The target is a PRC-barrel domain-containing protein from Sphingomonas.

Target sequence: MSFRTVMLLAAAATLSPSLGQAQETTSPTPAAVPKKGFALKDRDGKKIGTVDMVSASGVVTFIRDMRIYRVPLATVSTNGRTSTTSLSWAEIRN

Starting antibody Fv, numbered sequentially along each chain: VH: DVQLQESGPGLVKPSQSLSLTCTVTGYSISSGDSWNWIRQFPGNELEWMGYIDDEGDTYYNPSLKSRISITRDTSKNQFFLQLNPVTTEDTATYYCARMSADDPDGHYWGQGTLVTVSA VL: DIKMTQSPSLMSASPGEKVTMTCSASSSVRLIYWYQQKPRSSPKPWIYLASKLLSGVPARFSGSGSGTSYSLTISSMEAEDAATYYCQQAGNGLSTFGAGTKLEIK

Co-folded model of the target and the binder:
């Protein structure tokens, strides 16, 4: 009687042992802020323009089609080089 | 490549309507950017007239707002200028243009068409 | 309305000279564009967002400025640079152009 085992190949794929420490909460990460040149998306994920500036009064301006638009900074979250407002384009363009 | 081409009558009488068509090839007018009308007077002064955006919303020069209409037909990939009524001061070369605020390769102008307003 | 004033209206330069022309706004502006126009041609986009060159624009061109004062510079004049240059402001639902600077080769 000869046997073969197939479980050994699955065990050899233990390249995921580092996943046991993926949860590492050492300190709060500084809030990401919008910067000039970041893509801005609306709440539906649609790119609506490019960030122009963040004012001291808490306004984010963005450029779309030869116009400057404004959203409150409080509505904007940023991940990498992309910012997202919780407003829709329909709400902003009026 | 993106191309814009103006067409329409070259001669219009005072008190009548000026109507121009911009035919766009190589890019859909509903896919992005602004679709503008600009004119250049015989003294070379340039005037921005207005645009229709990729969603169909219009923005006009306030000096023209009582006389201007910009519309589009997305199935033909065309947008239109209507200026009514016209006077001899509306004699100019009319350009259509694609403009983008943040994309250097999104800027294209047509060749222009001369419109003369004369009795 | 924002008035755009270009200066000088006419200038000449010899090959190799540095050329600088200005565009001044009656109030602060954020979106500035520059165009080159030669006789019998439409204006060509040249510089956008005050300082970014369009594709195919020679590296000897540069744009700078902020607020109410902007400039276009050619580091070393060439004969093909002879043209009229226009600035344009945008951003508040109204766009206006300057009257142009005509640049001639000596």
């Amino acid at each position: 009687m000869s046997f073969r085992t197939v479980m050994l190949l699955a065990a050899a794929a233990t390249l995921s042992p580092s996943l046991g420490q993926a949860q590492e909460t050492t300190s709060p990460t500084p809030a990401a802020v919008p910067k000039k040149g970041f893509a801005l998306k609306d709440r539906d994920g649609k790119k609506i323009g490019t960030v122009d500036m963040v004012s001291a009064s808490g306004v984010v301006t963005f450029i779309r089609d030869m116009r400057i638009y404004r959203v409150p900074l409080a509505t904007v979250s940023t991940n990498g080089r992309t910012s997202t407002t919780s407003l829709s384009w329909a709400e902003i363009r009026n | 490549d993106v191309q814009l081409q103006e067409s329409g009558p070259g001669l219009v009488k005072p008190s009548q309507s000026l109507s121009l068509t911009c035919t766009v090839t190589g890019y859909s007018i509903s896919s992005g950017d602004s679709w503008n009308w600009i004119r250049q007077f015989p003294g070379n002064e340039l005037e921005w007239m207005g645009y229709i955006d990729d969603e169909g919303d219009t923005y006009y020069n306030p000096s023209l707002k009582s006389r201007i209409s910009i519309t589009r037909d997305t199935s033909k990939n065309q947008f239109f200028l209507q200026l009514n009524p016209v006077t001899t001061e509306d004699t100019a070369t009319y350009y259509c243009a694609r403009m983008s605020a943040d994309d250097p390769d999104g800027h294209y102008w047509g060749q222009g068409t001369l419109v003369t307003v004369s009795a | 309305d924002i008035k755009m004033t270009q200066s000088p209206s006419l200038m000449s330069a010899s090959p190799g000279e540095k050329v600088t022309m200005t565009c001044s706004a009656s109030s602060s502006v954020r979106l500035i564009y520059w165009y080159q126009q030669k006789p019998r041609s439409s204006p060509k986009p040249w510089i956008y967002l005050a300082s970014k060159l369009l594709s195919g624009v020679p590296a000897r061109f540069s744009g700078s400025g902020s607020g109410t004062s902007y400039s276009l510079t050619i580091s070393s004049m060439e004969a093909e640079d002879a043209a009229t240059y226009y600035c344009q402001q945008a951003g508040n639902g109204l766009s206006t152009f300057g009257a142009g600077t005509k640049l001639e080769i000596k």

All structures and outcomes here are computed predictions, and none has been measured in an experiment.

What happens if light-chain leucine 31 goes to phenylalanine and light-chain alanine 90 to glycine? The pair is predicted to weaken binding. It adds an aromatic ring to CDR-L1 and removes a methyl group from CDR-L3. Neither this design nor the starting antibody settles reliably on the target, so no contacts explain the loss. The starting antibody remains the working design.

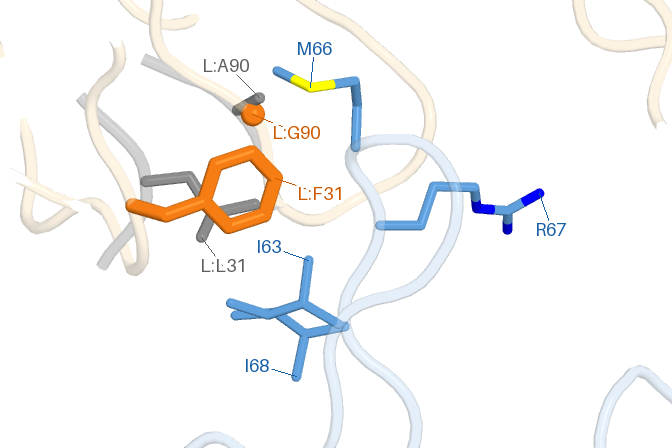
Light-chain Leu31 to phenylalanine and Ala90 to glycine with target Ile63, Met66, Arg67 and Ile68; old side chains are gray, new ones orange and target residues blue. The close-ups each come from a single predicted structure, whose polar contacts are dashed; the text follows the consensus of the predictions, so the two can differ.

How about heavy-chain glutamate 55 to isoleucine, with heavy-chain tyrosine 59 to phenylalanine? Predicted binding stays about the same. CDR-H2 gives up a charge and a hydroxyl, but the greasier loop still has no dependable position on the target. The swaps are dropped.

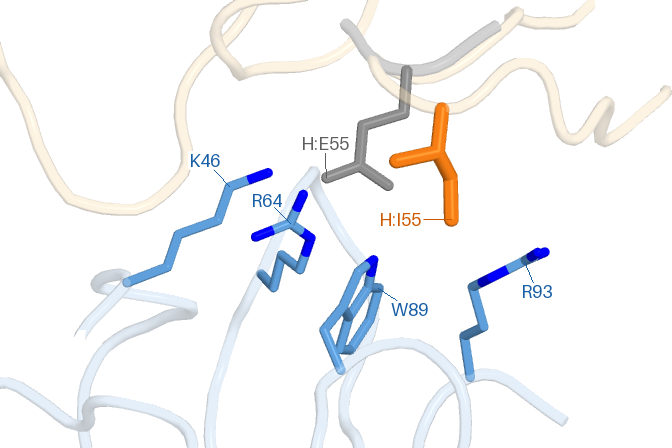
Heavy-chain Glu55 to isoleucine, with target Lys46, Arg64, Trp89 and Arg93.

Does light-chain asparagine 92 to serine matter? It makes little difference to predicted binding. One small polar residue replaces another in CDR-L3, the docking stays uncertain, and the working design keeps its asparagine.

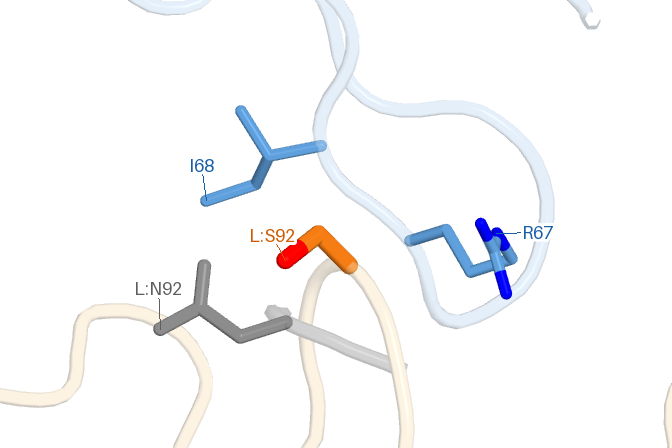
Light-chain Asn92 to serine, with target Arg67 and Ile68.

What about heavy-chain aspartate 53 to valine alongside light-chain leucine 31 to phenylalanine? This design is predicted to weaken binding and is set aside. Phe31 has now appeared in two losses, but with a different partner each time, and there is no trustworthy structure to separate its effect from that of removing a CDR-H2 charge.

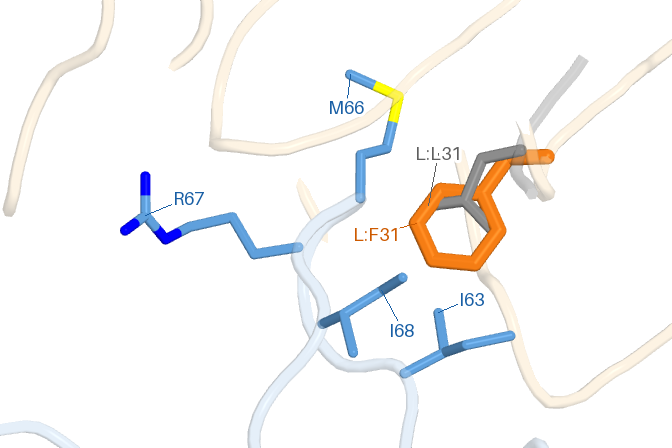
Light-chain Leu31 to phenylalanine, with target Ile63, Met66, Arg67 and Ile68.

What does heavy-chain serine 34 to aspartate do? On its own, it is predicted to weaken binding. A negative charge may be unwelcome at this CDR-H1 position, though the placement is too uncertain to say what it faces. Serine stays.

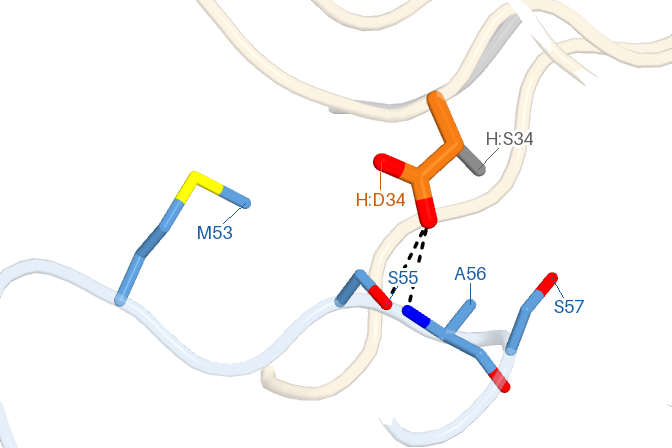
Heavy-chain Ser34 to aspartate, with the old binder laid onto the new pose and target Met53, Ser55, Ala56 and Ser57 drawn.

And heavy-chain serine 34 to tyrosine? Weaker binding is predicted again, still without a settled complex. A charged replacement and a bulky one have both lost to serine, which suggests that the position suits something small and neutral. The working design is unchanged.

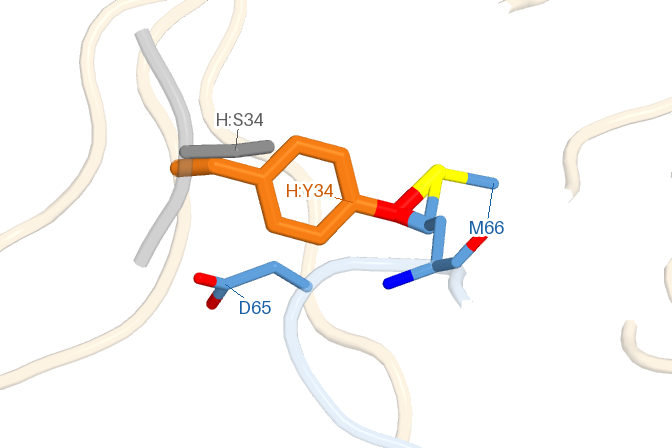
Heavy-chain Ser34 to tyrosine, with target Asp65 and Met66.

What comes of light-chain arginine 30 to phenylalanine plus light-chain leucine 49 to phenylalanine? Together they are predicted to weaken binding, and neither is kept. Aromatic rings replace a positive charge in CDR-L1 and a branched side chain in CDR-L2. With the docking unresolved, the cause is unclear.

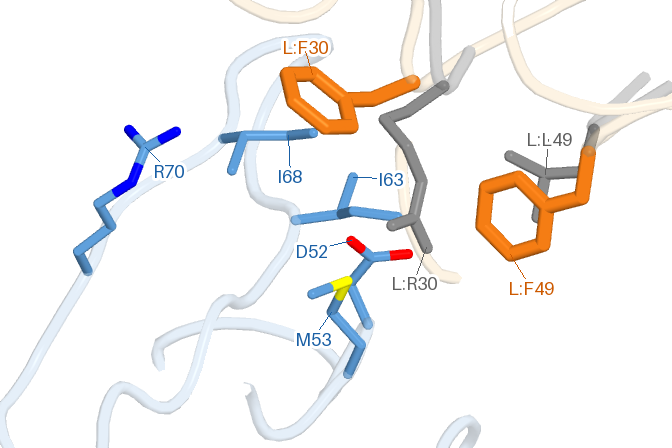
Light-chain Arg30 and Leu49 each to phenylalanine, with target Asp52, Met53, Ile63, Ile68 and Arg70.

How does heavy-chain tyrosine 59 to glutamate fare with light-chain arginine 30 to tyrosine? The combination is predicted to weaken binding. Both swaps make the antibody more negative, but no reliable contacts show whether that is the problem. The starting antibody carries on as the working design.

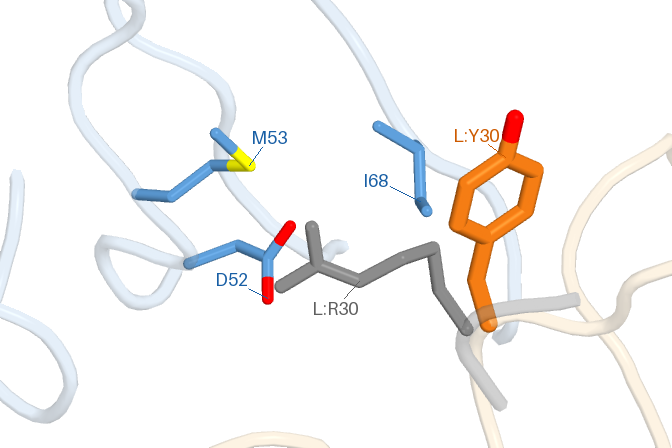
Light-chain Arg30 to tyrosine, with target Asp52, Met53 and Ile68.

What if heavy-chain glutamate 55 goes to tyrosine and light-chain alanine 90 to isoleucine? Predicted binding is essentially unchanged. An aromatic ring in CDR-H2 and a larger hydrophobic side chain in CDR-L3 leave the complex as uncertain as before, and both are dropped.

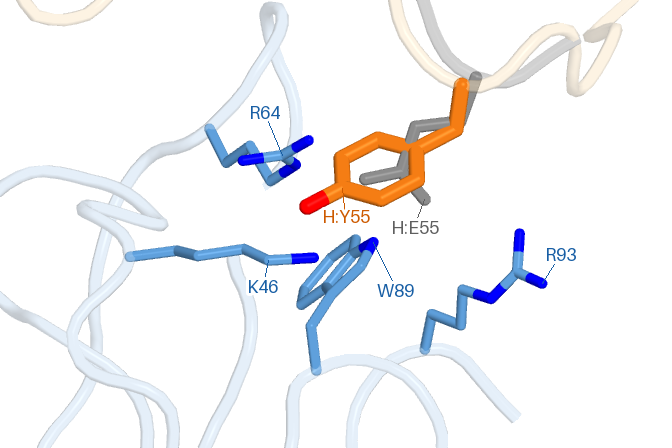
Heavy-chain Glu55 to tyrosine, with target Lys46, Arg64, Trp89 and Arg93.

What about heavy-chain glutamate 55 to aspartate and light-chain alanine 90 to methionine? This pair is predicted to strengthen binding and becomes the working design. For the first time, the antibody takes up a well-defined position. Heavy-chain Asp55 forms salt bridges with target Arg64 and Arg93, lies against Arg93, and hydrogen-bonds to Trp89. Light-chain Met90 nestles against target Met66, which sits in a loop between strands.

Aspartate keeps the charge of glutamate on a shorter arm, which may fit better between the arginines. Methionine is longer than alanine and more flexible than isoleucine, so it may reach Met66 more easily. The swaps arrive together, however, and neither can claim the gain alone.

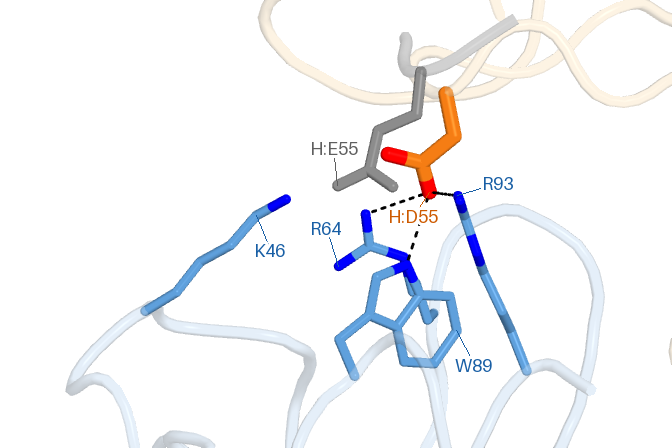
Heavy-chain Glu55 to aspartate, with target Lys46, Arg64, Trp89 and Arg93.

How do light-chain leucine 31 to phenylalanine and light-chain leucine 49 to phenylalanine behave on this background? They are predicted to weaken binding sharply and are discarded. In the working design, Leu31 rests against target Ile63 and Ile68, while Leu49 just grazes Ile63. With both rings in place, the defined pose disappears. This hydrophobic patch may have too little room for phenylalanine. That would fit the earlier losses involving each swap, although neither has been tried alone.

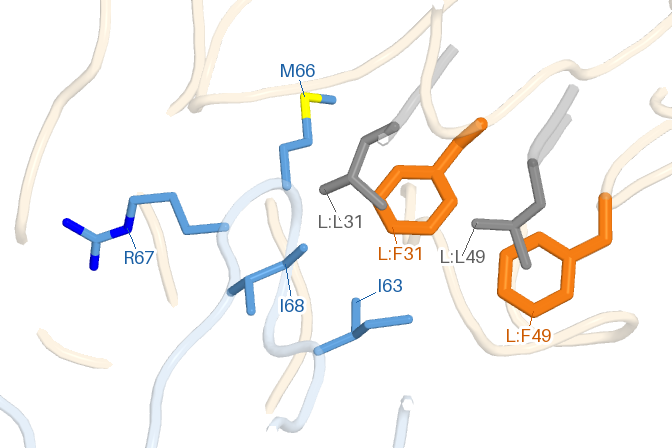
Light-chain Leu31 and Leu49 each to phenylalanine, with target Ile63, Met66, Arg67 and Ile68.

What follows from heavy-chain aspartate 33 to tyrosine and light-chain leucine 94 to threonine? The two are predicted to strengthen binding, and both join the working design. In CDR-H1, Asp33 makes a backbone hydrogen bond to target Asp65, but also brings its own negative charge close to that residue. Tyr33 preserves the bond without the like charge. Relief of repulsion is a plausible explanation, even though heavy-chain Asn36 loses touch with target Met66. Light-chain position 94 has no lasting contact before or after, but an indirect contribution cannot be excluded.

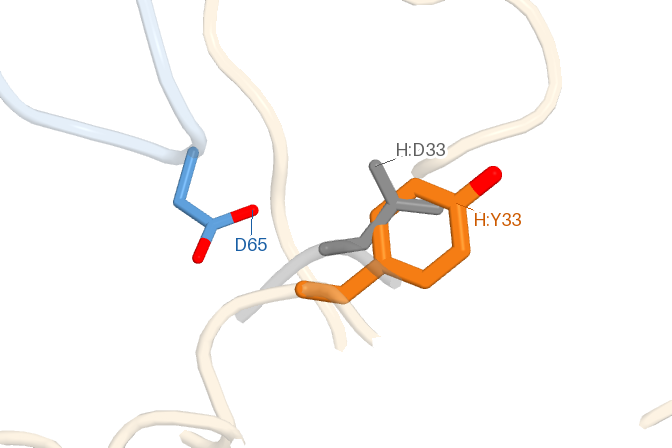
Heavy-chain Asp33 to tyrosine, with target Asp65.

What happens with light-chain methionine 90 to glycine and light-chain asparagine 92 to proline? Predicted binding falls steeply, so the working design stands. Met90 had been pressed against target Met66, with Asn92 brushing Met66 and Arg67, and now the antibody has no reliable placement. Glycine removes the hydrophobic side chain, while proline restricts the backbone and could reshape CDR-L3. Either might be responsible.

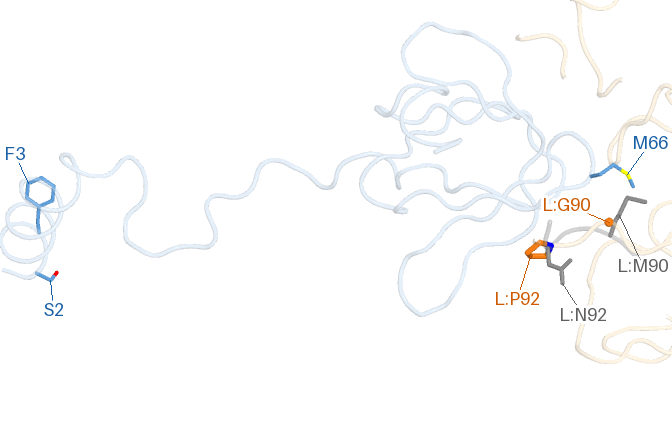
Light-chain Met90 to glycine and Asn92 to proline, with target Ser2, Phe3 and Met66.

How about heavy-chain aspartate 102 to leucine with light-chain arginine 30 to methionine? These swaps are predicted to weaken binding and are not kept. In CDR-H3, Leu102 still touches target Thr50 and Ile63, but cannot make the hydrogen bond that Asp102 made to Thr50. Light-chain Met30 retains contact with target Ile68 while losing arginine's salt bridge to Asp52 and its contact with Met53. Elsewhere, heavy-chain Asp55 gains a salt bridge to target Lys46 and stops lying against Arg93. The likely lesson is that hydrophobic contact does not make up for the lost polar bonds.

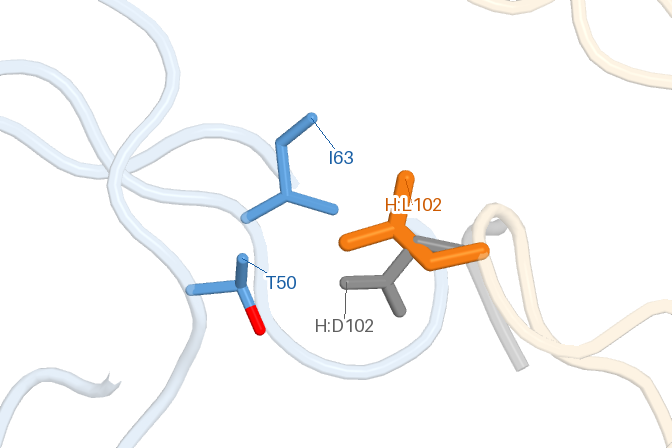
Heavy-chain Asp102 to leucine, with target Thr50 and Ile63.

What do heavy-chain aspartate 54 to alanine and heavy-chain tyrosine 59 to glutamine do? They are predicted to strengthen binding, giving a new working design. Asp54 had a salt bridge to target Arg64 but also sat near the negative Asp65, and alanine has neither interaction. Gln59 only skims target Arg67, where tyrosine made fuller contact. Meanwhile, heavy-chain Asn36 regains its contact with target Met66.

Removing another acid near Asp65 may be worth more than the salt bridge it costs, particularly since heavy-chain Asp55 also pairs with Arg64. The swaps are not tested separately, so this remains an inference.

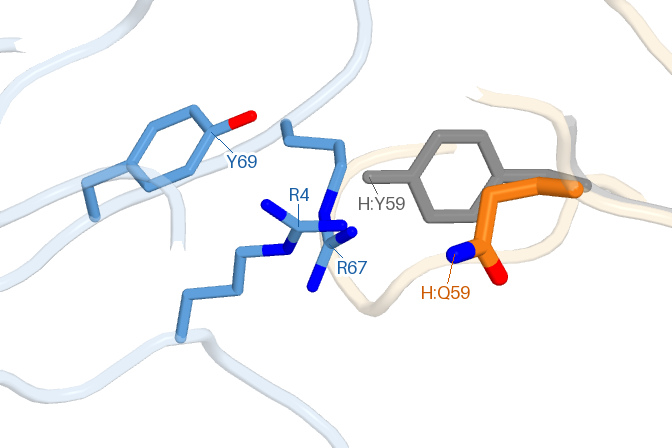
Heavy-chain Tyr59 to glutamine, with target Arg4, Arg67 and Tyr69.

And heavy-chain alanine 101 to asparagine, paired with light-chain arginine 30 to leucine? The design is predicted to weaken binding severely and is dropped. Ala101 had joined CDR-H3 to target Asp65 through a hydrogen bond between their backbones, and Arg30 had engaged target Asp52, Met53 and Ile68. After the swaps, the docking becomes uncertain. Leucine cannot supply the salt bridge, and asparagine may crowd the close backbone approach, but their shares of the loss are unknown.

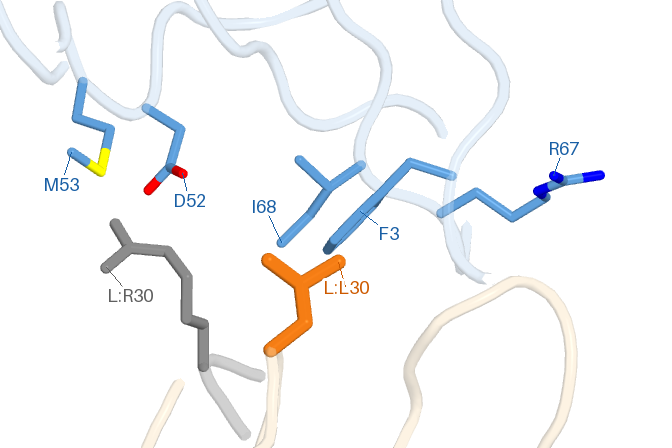
Light-chain Arg30 to leucine, with the variant laid onto the earlier design's pose and target Phe3, Asp52, Met53, Arg67 and Ile68 drawn.

What is the effect of heavy-chain histidine 107 to asparagine? This single swap is predicted to strengthen binding and enters the working design. Neither residue makes a persistent contact with the target, so the contacts do not explain the gain. An indirect effect on the shape of CDR-H3 is possible.

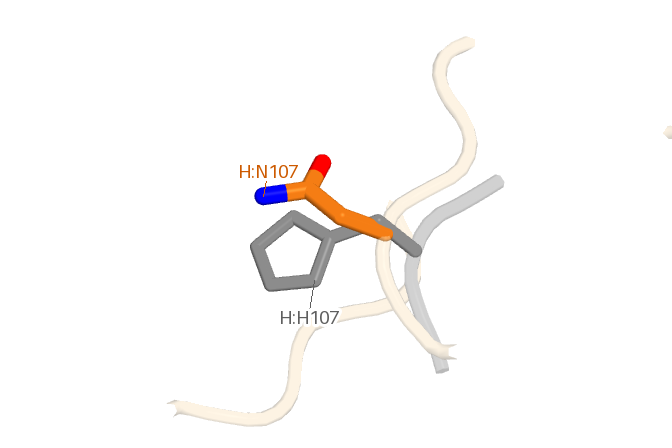
Heavy-chain His107 to asparagine, with no target residue close enough to be drawn.

What does light-chain arginine 30 to tyrosine do by itself? It is predicted to weaken binding, so arginine stays. Tyr30 keeps the contact with target Ile68 and picks up Phe3, but loses Met53 and the salt bridge to Asp52. Arginine seems to suit this spot because its charged tip meets the acid while its long stem lies along hydrophobic residues. That fits the losses in designs carrying phenylalanine, methionine or leucine here, though only tyrosine is tested in isolation.

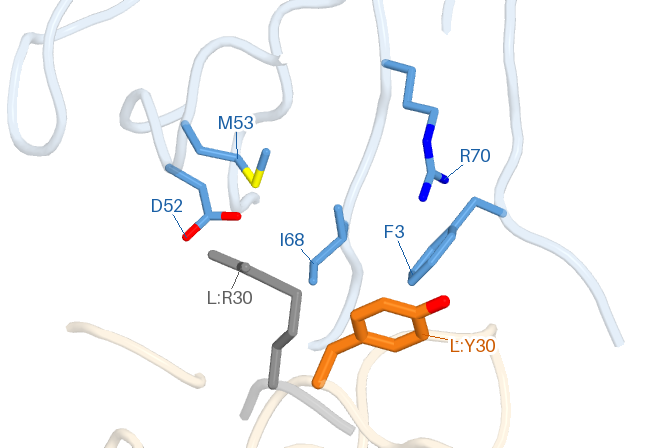
Light-chain Arg30 to tyrosine, with target Phe3, Asp52, Met53, Ile68 and Arg70.

The best design overall carries heavy-chain Tyr33, Ala54, Asp55, Gln59 and Asn107, plus light-chain Met90 and Thr94. It is predicted to bind far more strongly than the starting antibody, with a confidently modelled interface.

Final sequence: VH: DVQLQESGPGLVKPSQSLSLTCTVTGYSISSGYSWNWIRQFPGNELEWMGYIDADGDTQYNPSLKSRISITRDTSKNQFFLQLNPVTTEDTATYYCARMSADDPDGNYWGQGTLVTVSA VL: DIKMTQSPSLMSASPGEKVTMTCSASSSVRLIYWYQQKPRSSPKPWIYLASKLLSGVPARFSGSGSGTSYSLTISSMEAEDAATYYCQQMGNGTSTFGAGTKLEIK

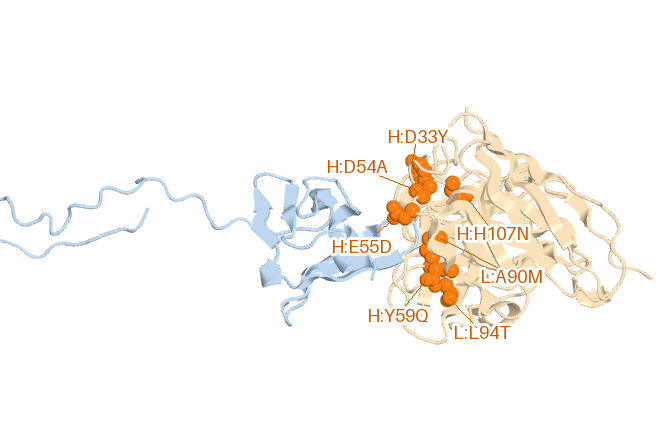
The whole final complex, with the target pale blue, the binder pale orange and the side chains that differ from the start as orange spheres.

So what does this target want? The predictions favor a close fit around its Met66, supplied by heavy-chain Ser34, Asn36, Tyr51 and Met99 together with light-chain Met90. That points to a small, neutral side chain at heavy-chain 34 and a flexible, hydrophobic one at light-chain 90. Next door, target Ile63 and Ile68 suit the moderate bulk of light-chain Leu31, with heavy-chain Asp102 also resting on Ile63. Backbone hydrogen bonds complete this core: heavy-chain Tyr33 and Ala101 bond to target Asp65, and light-chain Gly91 to target Met66 and Ile68.

Around that core, the predictions favor carefully placed charges. Heavy-chain Asp55 offers a short acid to target Arg64 and to Trp89 and Arg93 on the helix, with heavy-chain Asp57 also pairing with Arg93. Light-chain Arg30 supplies the long, positive side chain that meets target Asp52. Heavy-chain 33 and 54, both near target Asp65, appear better left uncharged, and asparagine is preferred to histidine at heavy-chain 107 for reasons the contacts do not reveal.

The predictions argue against replacing light-chain Arg30 with a neutral residue, or putting an acid or a large ring at heavy-chain 34. On the less certain evidence of paired swaps, they also disfavor phenylalanine at light-chain 31 and 49, glycine at light-chain 90, proline at light-chain 92, asparagine at heavy-chain 101 and leucine at heavy-chain 102.